# Fitting a helical minibinder to a VCBS repeat-containing protein

This site asks a binder to satisfy several kinds of chemistry at once. The target, a VCBS repeat-containing protein from Rhodobacterales, presents hydrophobic side chains on a helix and neighbouring strands, a glycine-rich loop with exposed backbone, and charges of both signs. An 83-residue helical minibinder has to cover the greasy surfaces without stranding polar groups away from water.

Target sequence: MLRPLLLTLLALPAAGPSAAEDAAWPAEFAAIIASSSTLCEGFSVSPEAVSQRDLNGDGTLDWVLDTGGFACANSYGTFCGTGGCAVETLIAGVPGSLLLHSWEIETVSTTTTLTAPNRSGETVRFLWTGSEWQLQ

Starting binder: GNFFKSDEKILQIMLIKGGREFLDLLKKGKDDQKAFEEALKEAAEKSKKAKKVYKKYLKLSEKKKKEIFERDSKLFELSYFNI

The two are predicted to dock like this:
């Protein structure tokens, strides 16, 4: 009955921003996607691969490209390895990269960090310095 | 010698895919840059595109190779906690 509206509602739970695969992407990500696509047949990018999050706590949404959302029709795991997949970030026009299996954004008090599990399953934290990610 | 930004990205993907070999060589005490280059050599066998990029890498100056090594190995420095 509300199938088209249900998709819309699922994409907008709190009217928050969502990633889109259109001209709104930073040119830096388009270049990464274009380069990556030459490595396999049937290259695709999931809708969740590109997103916006506030990565440094300044209230401005930043860009994230999670290459775990890349796929090849004819192979498995082309873009990922033992340390996970590249997670590319663009914060105030400054690029950054991490190699992660998963990630989340956490704000404690006034500090915003990117969190990810280590090999033992323990949470580690990365802080954006303005020019690079720094393990805490 | 044309080594474009697209070639640099492909080489980084090669290292990510071959990261176990790189990290294993480091654990054995192999020189960091030698371990990096050995991991790239192994990754180069995975596809025709990877092999082509690897051959272009081999023709780069030592200065450029060192720059690529320093940039890309940092990604694995941060992933150390996953080992």
């Amino acid at each position: 009955m509300l199938r088209p509206l249900l998709l819309t509602l699922l994409a907008l739970p709190a009217a928050g921003p969502s990633a889109a695969e259109d001209a709104a992407w930073p040119a830096e990500f388009a270049a990464i996607i274009a380069s990556s696509s030459t490595l396999c047949e049937g290259f695709s990018v999931s809708p969740e691969a590109v997103s916006q999050r506030d990565l440094n706590g300044d209230g401005t949404l930043d860009w994230v490209l999670d290459t775990g959302g890349f796929a090849c029709a004819n192979s498995y795991g082309t873009f990922c390895g033992t340390g996970g997949c590249a997670v590319e970030t663009l914060i105030a026009g400054v690029p950054g990269s991490l190699l992660l299996h998963s990630w989340e954004i956490e704000t404690v008090s006034t500090t915003t960090t990117l969190t990810a599990p280590n090999r033992s399953g323990e949470t580690v934290r990365f802080l954006w310095t303005g020019s690079e990610w720094q393990l805490q | 010698g044309n080594f474009f930004k697209s070639d640099e990205k492909i080489l980084q993907i090669m290292l990510i895919k071959g990261g176990r070999e790189f990290l294993d060589l480091l654990k054995k005490g192999k020189d960091d840059q030698k371990a990096f280059e050995e991991a790239l050599k192994e990754a180069a066998e995975k596809s025709k595109k990877a092999k082509k990029v690897y051959k272009k890498y081999l023709k780069l100056s030592e200065k450029k190779k060192k720059e690529i090594f320093e940039r890309d190995s940092k990604l694995f420095e941060l992933s150390y906690f996953n080992i």

Every structure and binding outcome here comes from computation rather than experiment.

In the starting model, the binder's first helix lies against the target helix around Leu39 and the loop around Thr78. Its fourth helix covers the target strand carrying Ser97, Leu98 and Leu99. Each variant is built on, and compared with, the parent sequence, meaning the best design up to that point. All substitutions are in the binder.

## S6A and I13S

With S6A and I13S, the binder's predicted hold on the target loosens greatly. Binder Ser6 only grazes target Ser35, but binder Ile13 sits against target Ser36, Leu39 and Phe79. The variant cannot be placed reliably, so its contacts are unknown. Trading a well-packed isoleucine for a small hydroxyl is the likelier cause, although the two first-helix changes are not separated.

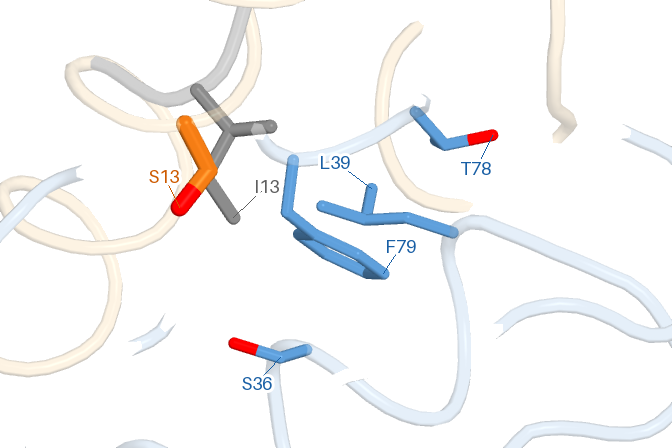
I13S beside target Ser36, Leu39 and Phe79, with the old side chain gray, the new one orange and target residues blue. The close-ups each come from a single predicted structure, whose polar contacts are dashed; the text counts only contacts that most of the models share.

## F76L and I83R

The change is F76L with I83R, and the modelled effect is a looser hold. On the fourth helix, binder Phe76 rests on target Leu99, which the smaller leucine hardly reaches. At the binder's tail, Ile83 brushes target Arg119, whereas Arg83 lies on target Leu135. Binder Arg20 also comes near target Arg119, so thinner packing and charge repulsion may both contribute.

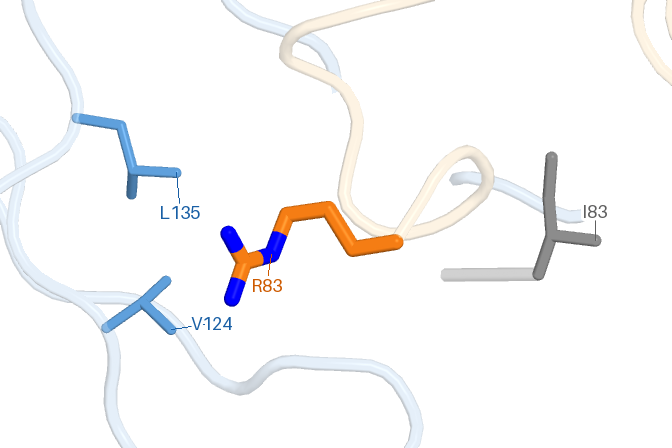
I83R near target Val124 and Leu135, with the old binder laid onto the new pose.

## K17R and S79A

After K17R and S79A, the binder is expected to gain affinity over the parent sequence. Binder Arg17 keeps the lysine's packing on target Thr78 but lacks its hydrogen bond to the backbone of target Gly77. Binder residue 79 leaves target Leu99 and just reaches target Arg119, while binder Glu77 picks up target Leu135. These exchanges do not clearly explain the gain. Both substitutions are carried forward.

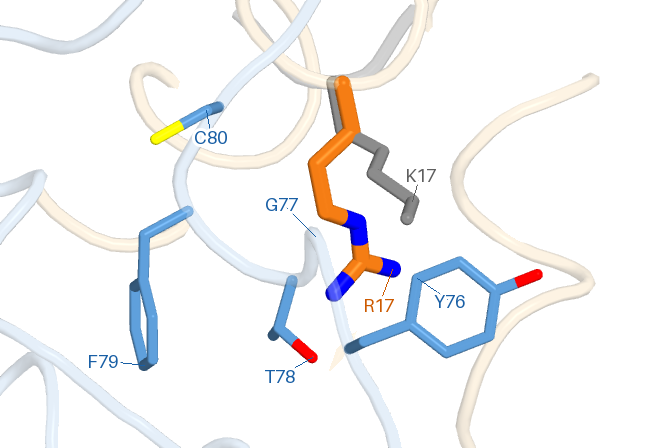
K17R beside the target stretch from Tyr76 to Cys80.

## K74D and A79E

With K74D and A79E, the computed hold becomes much looser. Binder Lys74 forms a salt bridge with target Glu132, and aspartate would put like charges there. Glutamate also adds bulk and charge where binder Ala79 lightly touches target Arg119. No dependable bound structure emerges, so repulsion and crowding remain inferences.

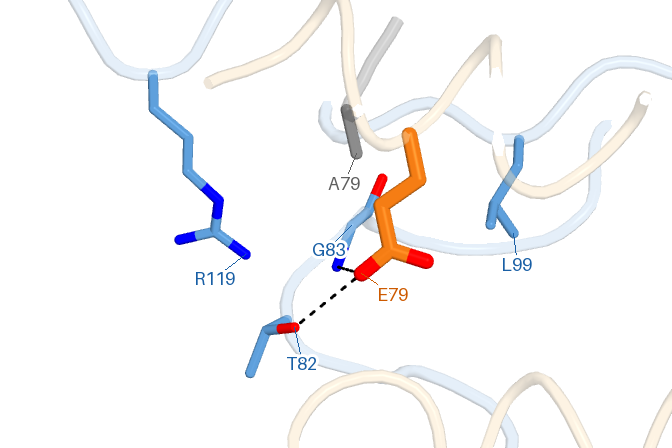
A79E among target Thr82, Gly83, Leu99 and Arg119.

## R17Y and N82H

R17Y comes with N82H, and the predicted effect is a far looser hold. Binder Arg17 lies along target Thr78, while Asn82, in the binder's tail, has no steady partner. The variant's position on the target is uncertain, but a rigid ring may suit this target loop less well than a flexible, charged chain.

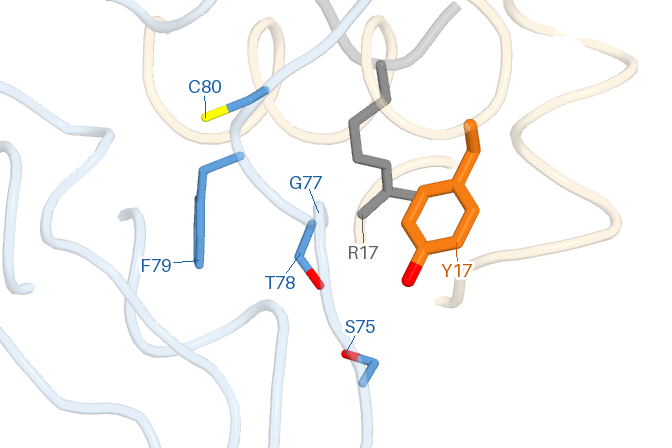
R17Y near target Gly77, Thr78 and Phe79, with the variant laid onto the earlier design's pose.

## Q12R and L75V

After Q12R and L75V, the model gives a large loss in affinity. Binder Gln12 scarcely meets target Glu88, whereas binder Leu75 spreads across target Ser97, Leu98 and Leu99. Valine is shorter and less comfortable in a helix, so it may fail to cover that strand. There is no trustworthy complex to confirm this or to exclude a cost from the arginine.

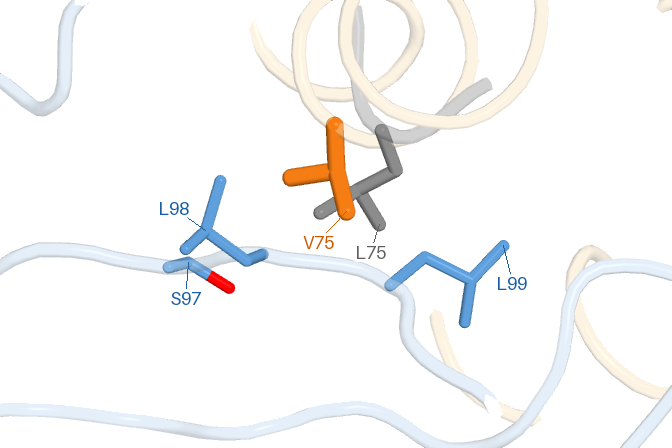
L75V against target Ser97, Leu98 and Leu99.

## F4N and K9R

With F4N and K9R, the predicted hold tightens. Binder Arg9 preserves the lysine's packing on target Ile32 and Ser35 and its salt bridge to target Glu88, and now also packs against that glutamate. Binder Ser6 gains a hydrogen bond to target Ser35. The broad guanidinium group plausibly fits better here. Binder loop position 4 has no lasting contact before or after, though it could act indirectly. Both substitutions join the parent sequence.

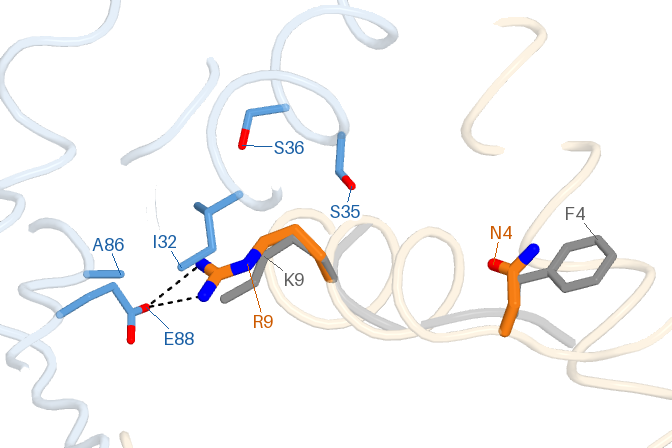
K9R and F4N, with target Ile32, Ser35 and Glu88.

## G19Q and K49L

The substitutions are G19Q and K49L, and the computed hold is looser. Binder Gly19 skims target Thr82, while glutamine packs on it and hydrogen-bonds to the backbone of target Thr82 and Gly83. On the binder's third helix, Leu49 touches target Thr38 and Leu39 just as lysine does. The contacts do not explain the loss, but new hydrogen bonds need not repay the cost of displacing water.

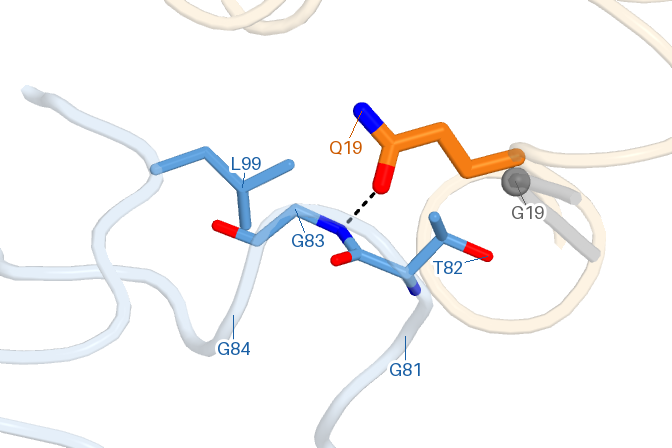
G19Q beside target Gly81, Thr82, Gly83 and Gly84.

## R17K and L75I

After R17K and L75I, predicted affinity falls far below that of the parent sequence. In the current parent, binder Arg17 packs on target Thr78 and hydrogen-bonds to its backbone. Lysine bonds to the backbone of target Gly77 instead, and binder Ile75 loses target Leu98.

The whole binder shifts, gaining a hydrogen bond from its Arg9 to target Ser36 but losing the bond from its Ser6 to target Ser35 and the packing of its Ile13 on target Ser36. Altering both contact helices at once may unsettle how they sit together.

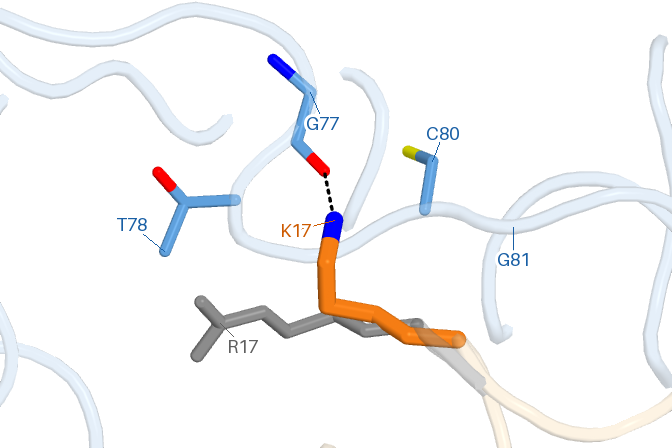
R17K beside target Gly77, Thr78, Cys80 and Gly81.

## I10F and K49R

With I10F and K49R, the modelled hold loosens. Both new side chains still touch target Leu39, but binder residue 49 lets go of target Thr38 and the binder moves. Its Ser6 switches from target Ser35 to Thr38, and its Arg9 reaches target Ser36 and Leu39 while losing the salt bridge to target Glu88. Extra bulk may be levering the first helix out of place.

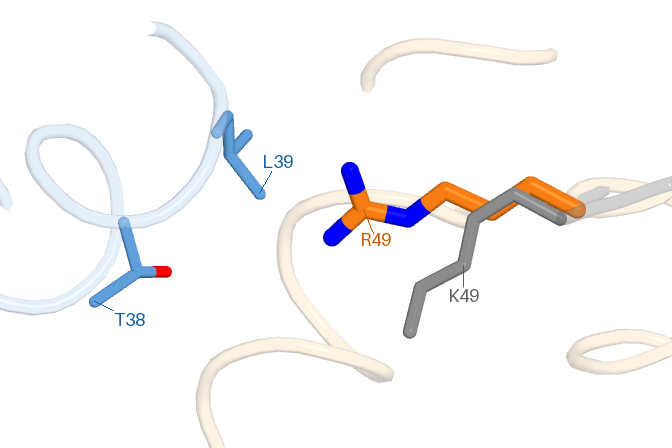
K49R near target Thr38 and Leu39, with the old binder laid onto the new pose.

## R9Y and F76K

R9Y is paired with F76K, and the expected hold is much looser. Tyrosine cannot reproduce the salt bridge from binder Arg9 to target Glu88, and lysine brings a charge to where binder Phe76 covers target Leu99. Either mismatch could matter, and the model settles on no convincing arrangement.

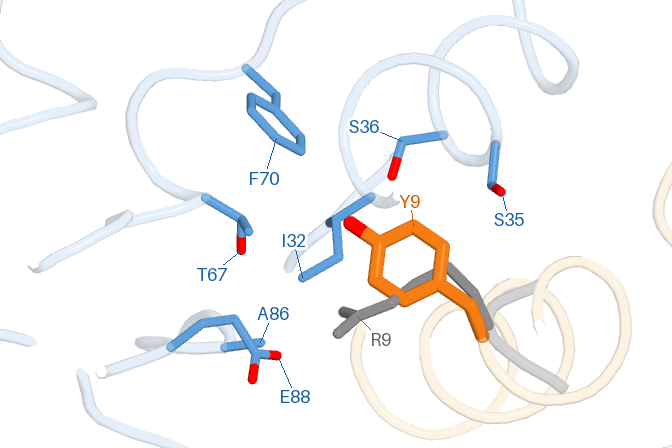
R9Y near target Ile32, Ser35 and Glu88, with the variant laid onto the earlier design's pose.

## I16V and E77L

After I16V and E77L, the binder is predicted to lose affinity. Binder Val16 still meets target Cys80 and Leu99, with one carbon fewer to fill the space. Binder Leu77 does not keep the glutamate's contact with target Leu135, and binder Leu78 loses target Val124. New packing by binder Ala79 on target Leu99 and binder Ile83 on target Phe126 apparently does not compensate.

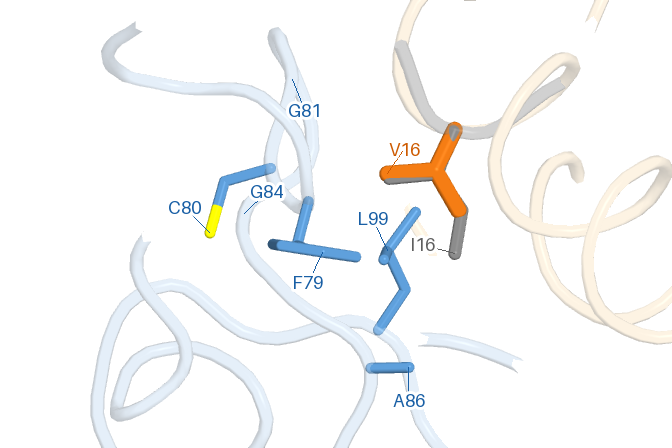
I16V among target Phe79, Cys80, Ala86 and Leu99.

## L75I and L78G

With L75I and L78G, the computed hold loosens. Binder Ile75 retains only a glancing contact with target Leu99. Binder Leu78 covers target Val124, Phe126 and Leu135, whereas glycine merely skirts target Leu98, Leu99 and Phe126. Lost hydrophobic packing is the natural reading, though it does not explain why this pair costs less than L75I with R17K.

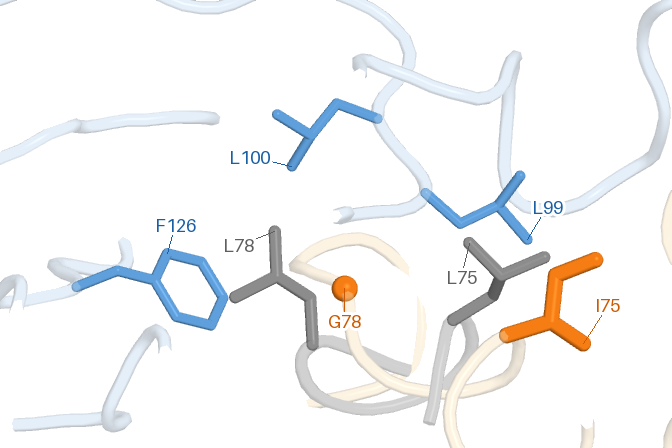
L78G and L75I near target Leu99, Leu100 and Phe126, with the old binder laid onto the new pose.

## R17F and K27R

The change is R17F with K27R, and the predicted hold is far looser. Binder Phe17 lies against target Gly77 and Thr78, but its ring cannot replace arginine's hydrogen bond to the target backbone. Binder residue 27 moves away from the like charge of target Arg119, which should if anything help. Suspicion therefore falls on position 17, although binder Leu78 also loses target Val124.

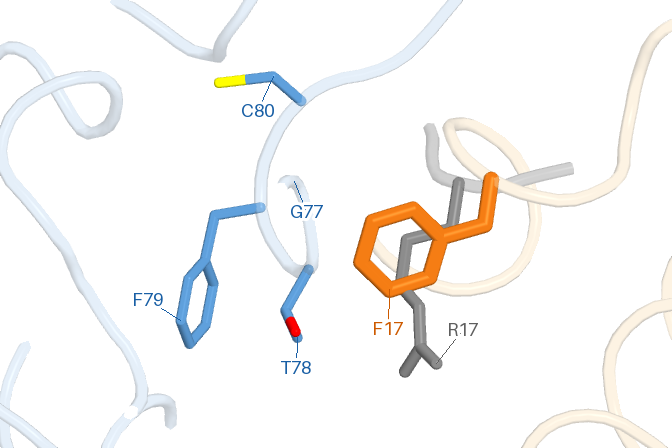
R17F beside target Gly77, Thr78, Phe79 and Cys80.

## I16L and L78R

After I16L and L78R, a large loss in affinity is expected. Leucine moves the branch point where binder Ile16 fits against target Cys80 and Leu99. Arginine sends a charge toward the hydrophobic patch of target Val124, Phe126 and Leu135. The latter looks more disruptive, but the bound geometry is too uncertain to show it.

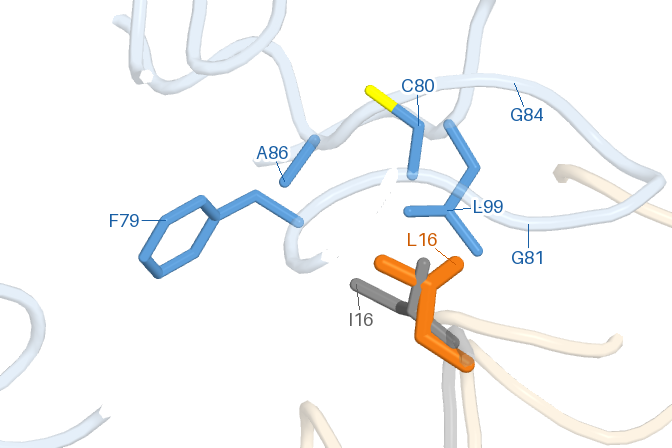
I16L among target Phe79, Cys80, Ala86 and Leu99.

## Q12G and L75Q

With Q12G and L75Q, the modelled hold loosens sharply. Binder Gln75 gives up the leucine's coverage of the target strand and only brushes target Leu99. Binder Gly12 has no stable contact, and binder Arg9 loses its salt bridge to target Glu88 while picking up target Ala31. A polar amide on a greasy surface and a helix-weakening glycine could both be responsible.

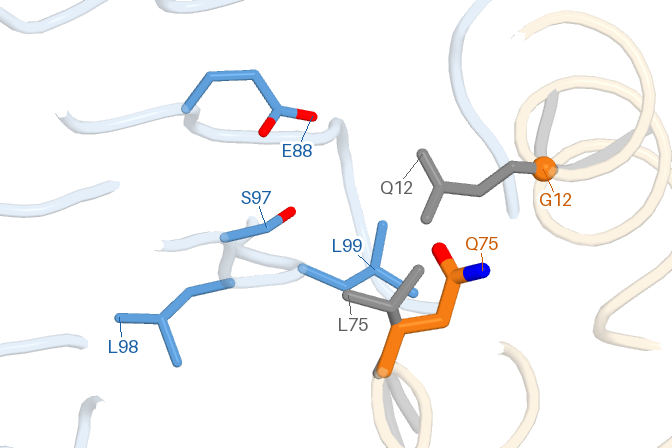
L75Q and Q12G, with target Glu88, Ser97, Leu98 and Leu99.

## E77I and L78I

E77I comes with L78I, and the predicted hold is neither appreciably tighter nor looser. Binder Ile77 keeps target Leu135 and adds target Phe126. Binder Ile78 keeps target Val124 and Phe126, exchanging target Leu135 for Asn118. The patch stays covered, which probably accounts for the tie, and the parent sequence is retained.

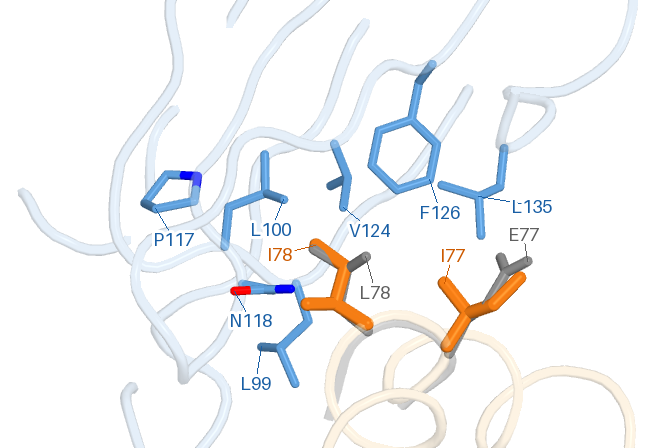
L78I and E77I near target Asn118, Val124, Phe126 and Leu135.

## L75E and L78A

After L75E and L78A, computed affinity drops steeply. Glutamate would put a charge against target Leu98 and Leu99, and alanine would leave much of the patch around target Phe126 uncovered. That reasoning rests on the parent structure, since the variant finds no well-defined binding position.

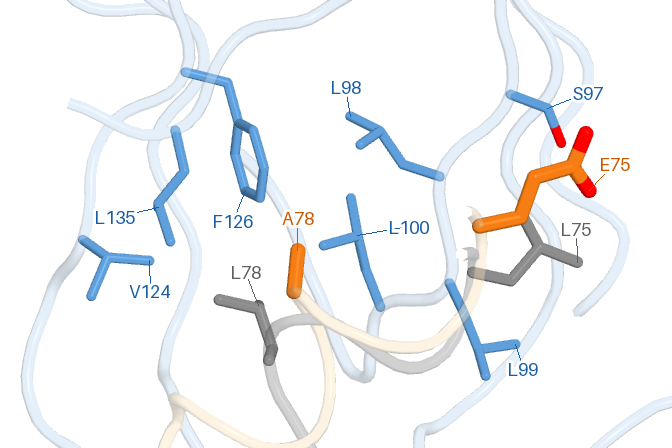
L78A and L75E near target Leu98, Leu99, Val124 and Phe126, with the variant laid onto the earlier design's pose.

## The resulting design: F4N, K9R, K17R and S79A

The best design carries these four substitutions and is predicted to bind far more tightly than the starting binder.

Final sequence: GNFNKSDERILQIMLIRGGREFLDLLKKGKDDQKAFEEALKEAAEKSKKAKKVYKKYLKLSEKKKKEIFERDSKLFELAYFNI

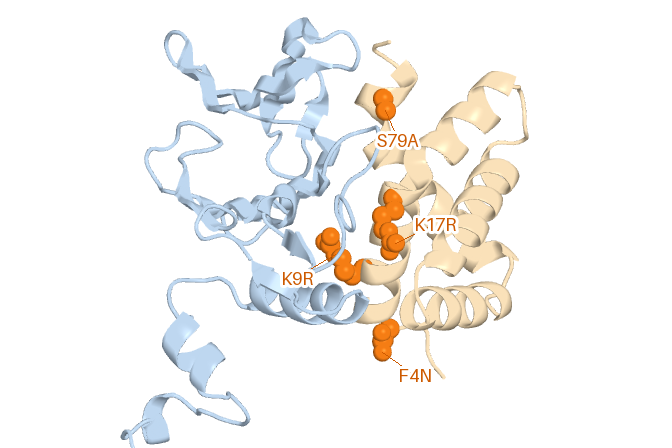
The whole final complex, with the target pale blue, the binder pale orange and the side chains changed from the start as orange spheres.

## What this target wants from a binder

The predictions favor hydrophobic packing from two helices, flanked by long polar side chains. On the binder's first helix, that means Ile10 and Ile13 against target Leu39, with Ile13 also reaching target Phe79, and Ile16 against target Cys80 and Leu99. Arginine is favored at binder position 9, pairing with target Glu88, and at position 17, bonding to the backbone of target Thr78. Each arginine arrives with a second substitution, so neither earns sole credit.

On the binder's fourth helix, the models prefer Leu75 across the target strand, Phe76 on target Leu99, and a sizeable aliphatic residue at 78 against target Val124 and Phe126. Leucine serves there, as does isoleucine alongside binder Ile77. A small alanine suits binder position 79, which makes a backbone hydrogen bond to target Arg119 in the final model.

Within the limits of paired substitutions, the predictions argue against shrinking these hydrophobic anchors or making them polar, against aromatic rings at binder positions 9, 10 and 17, and against acids at 74 and 79 together. Binder Leu75 deserves particular caution, since every variant that replaces it, even with isoleucine or valine, is predicted to bind more weakly.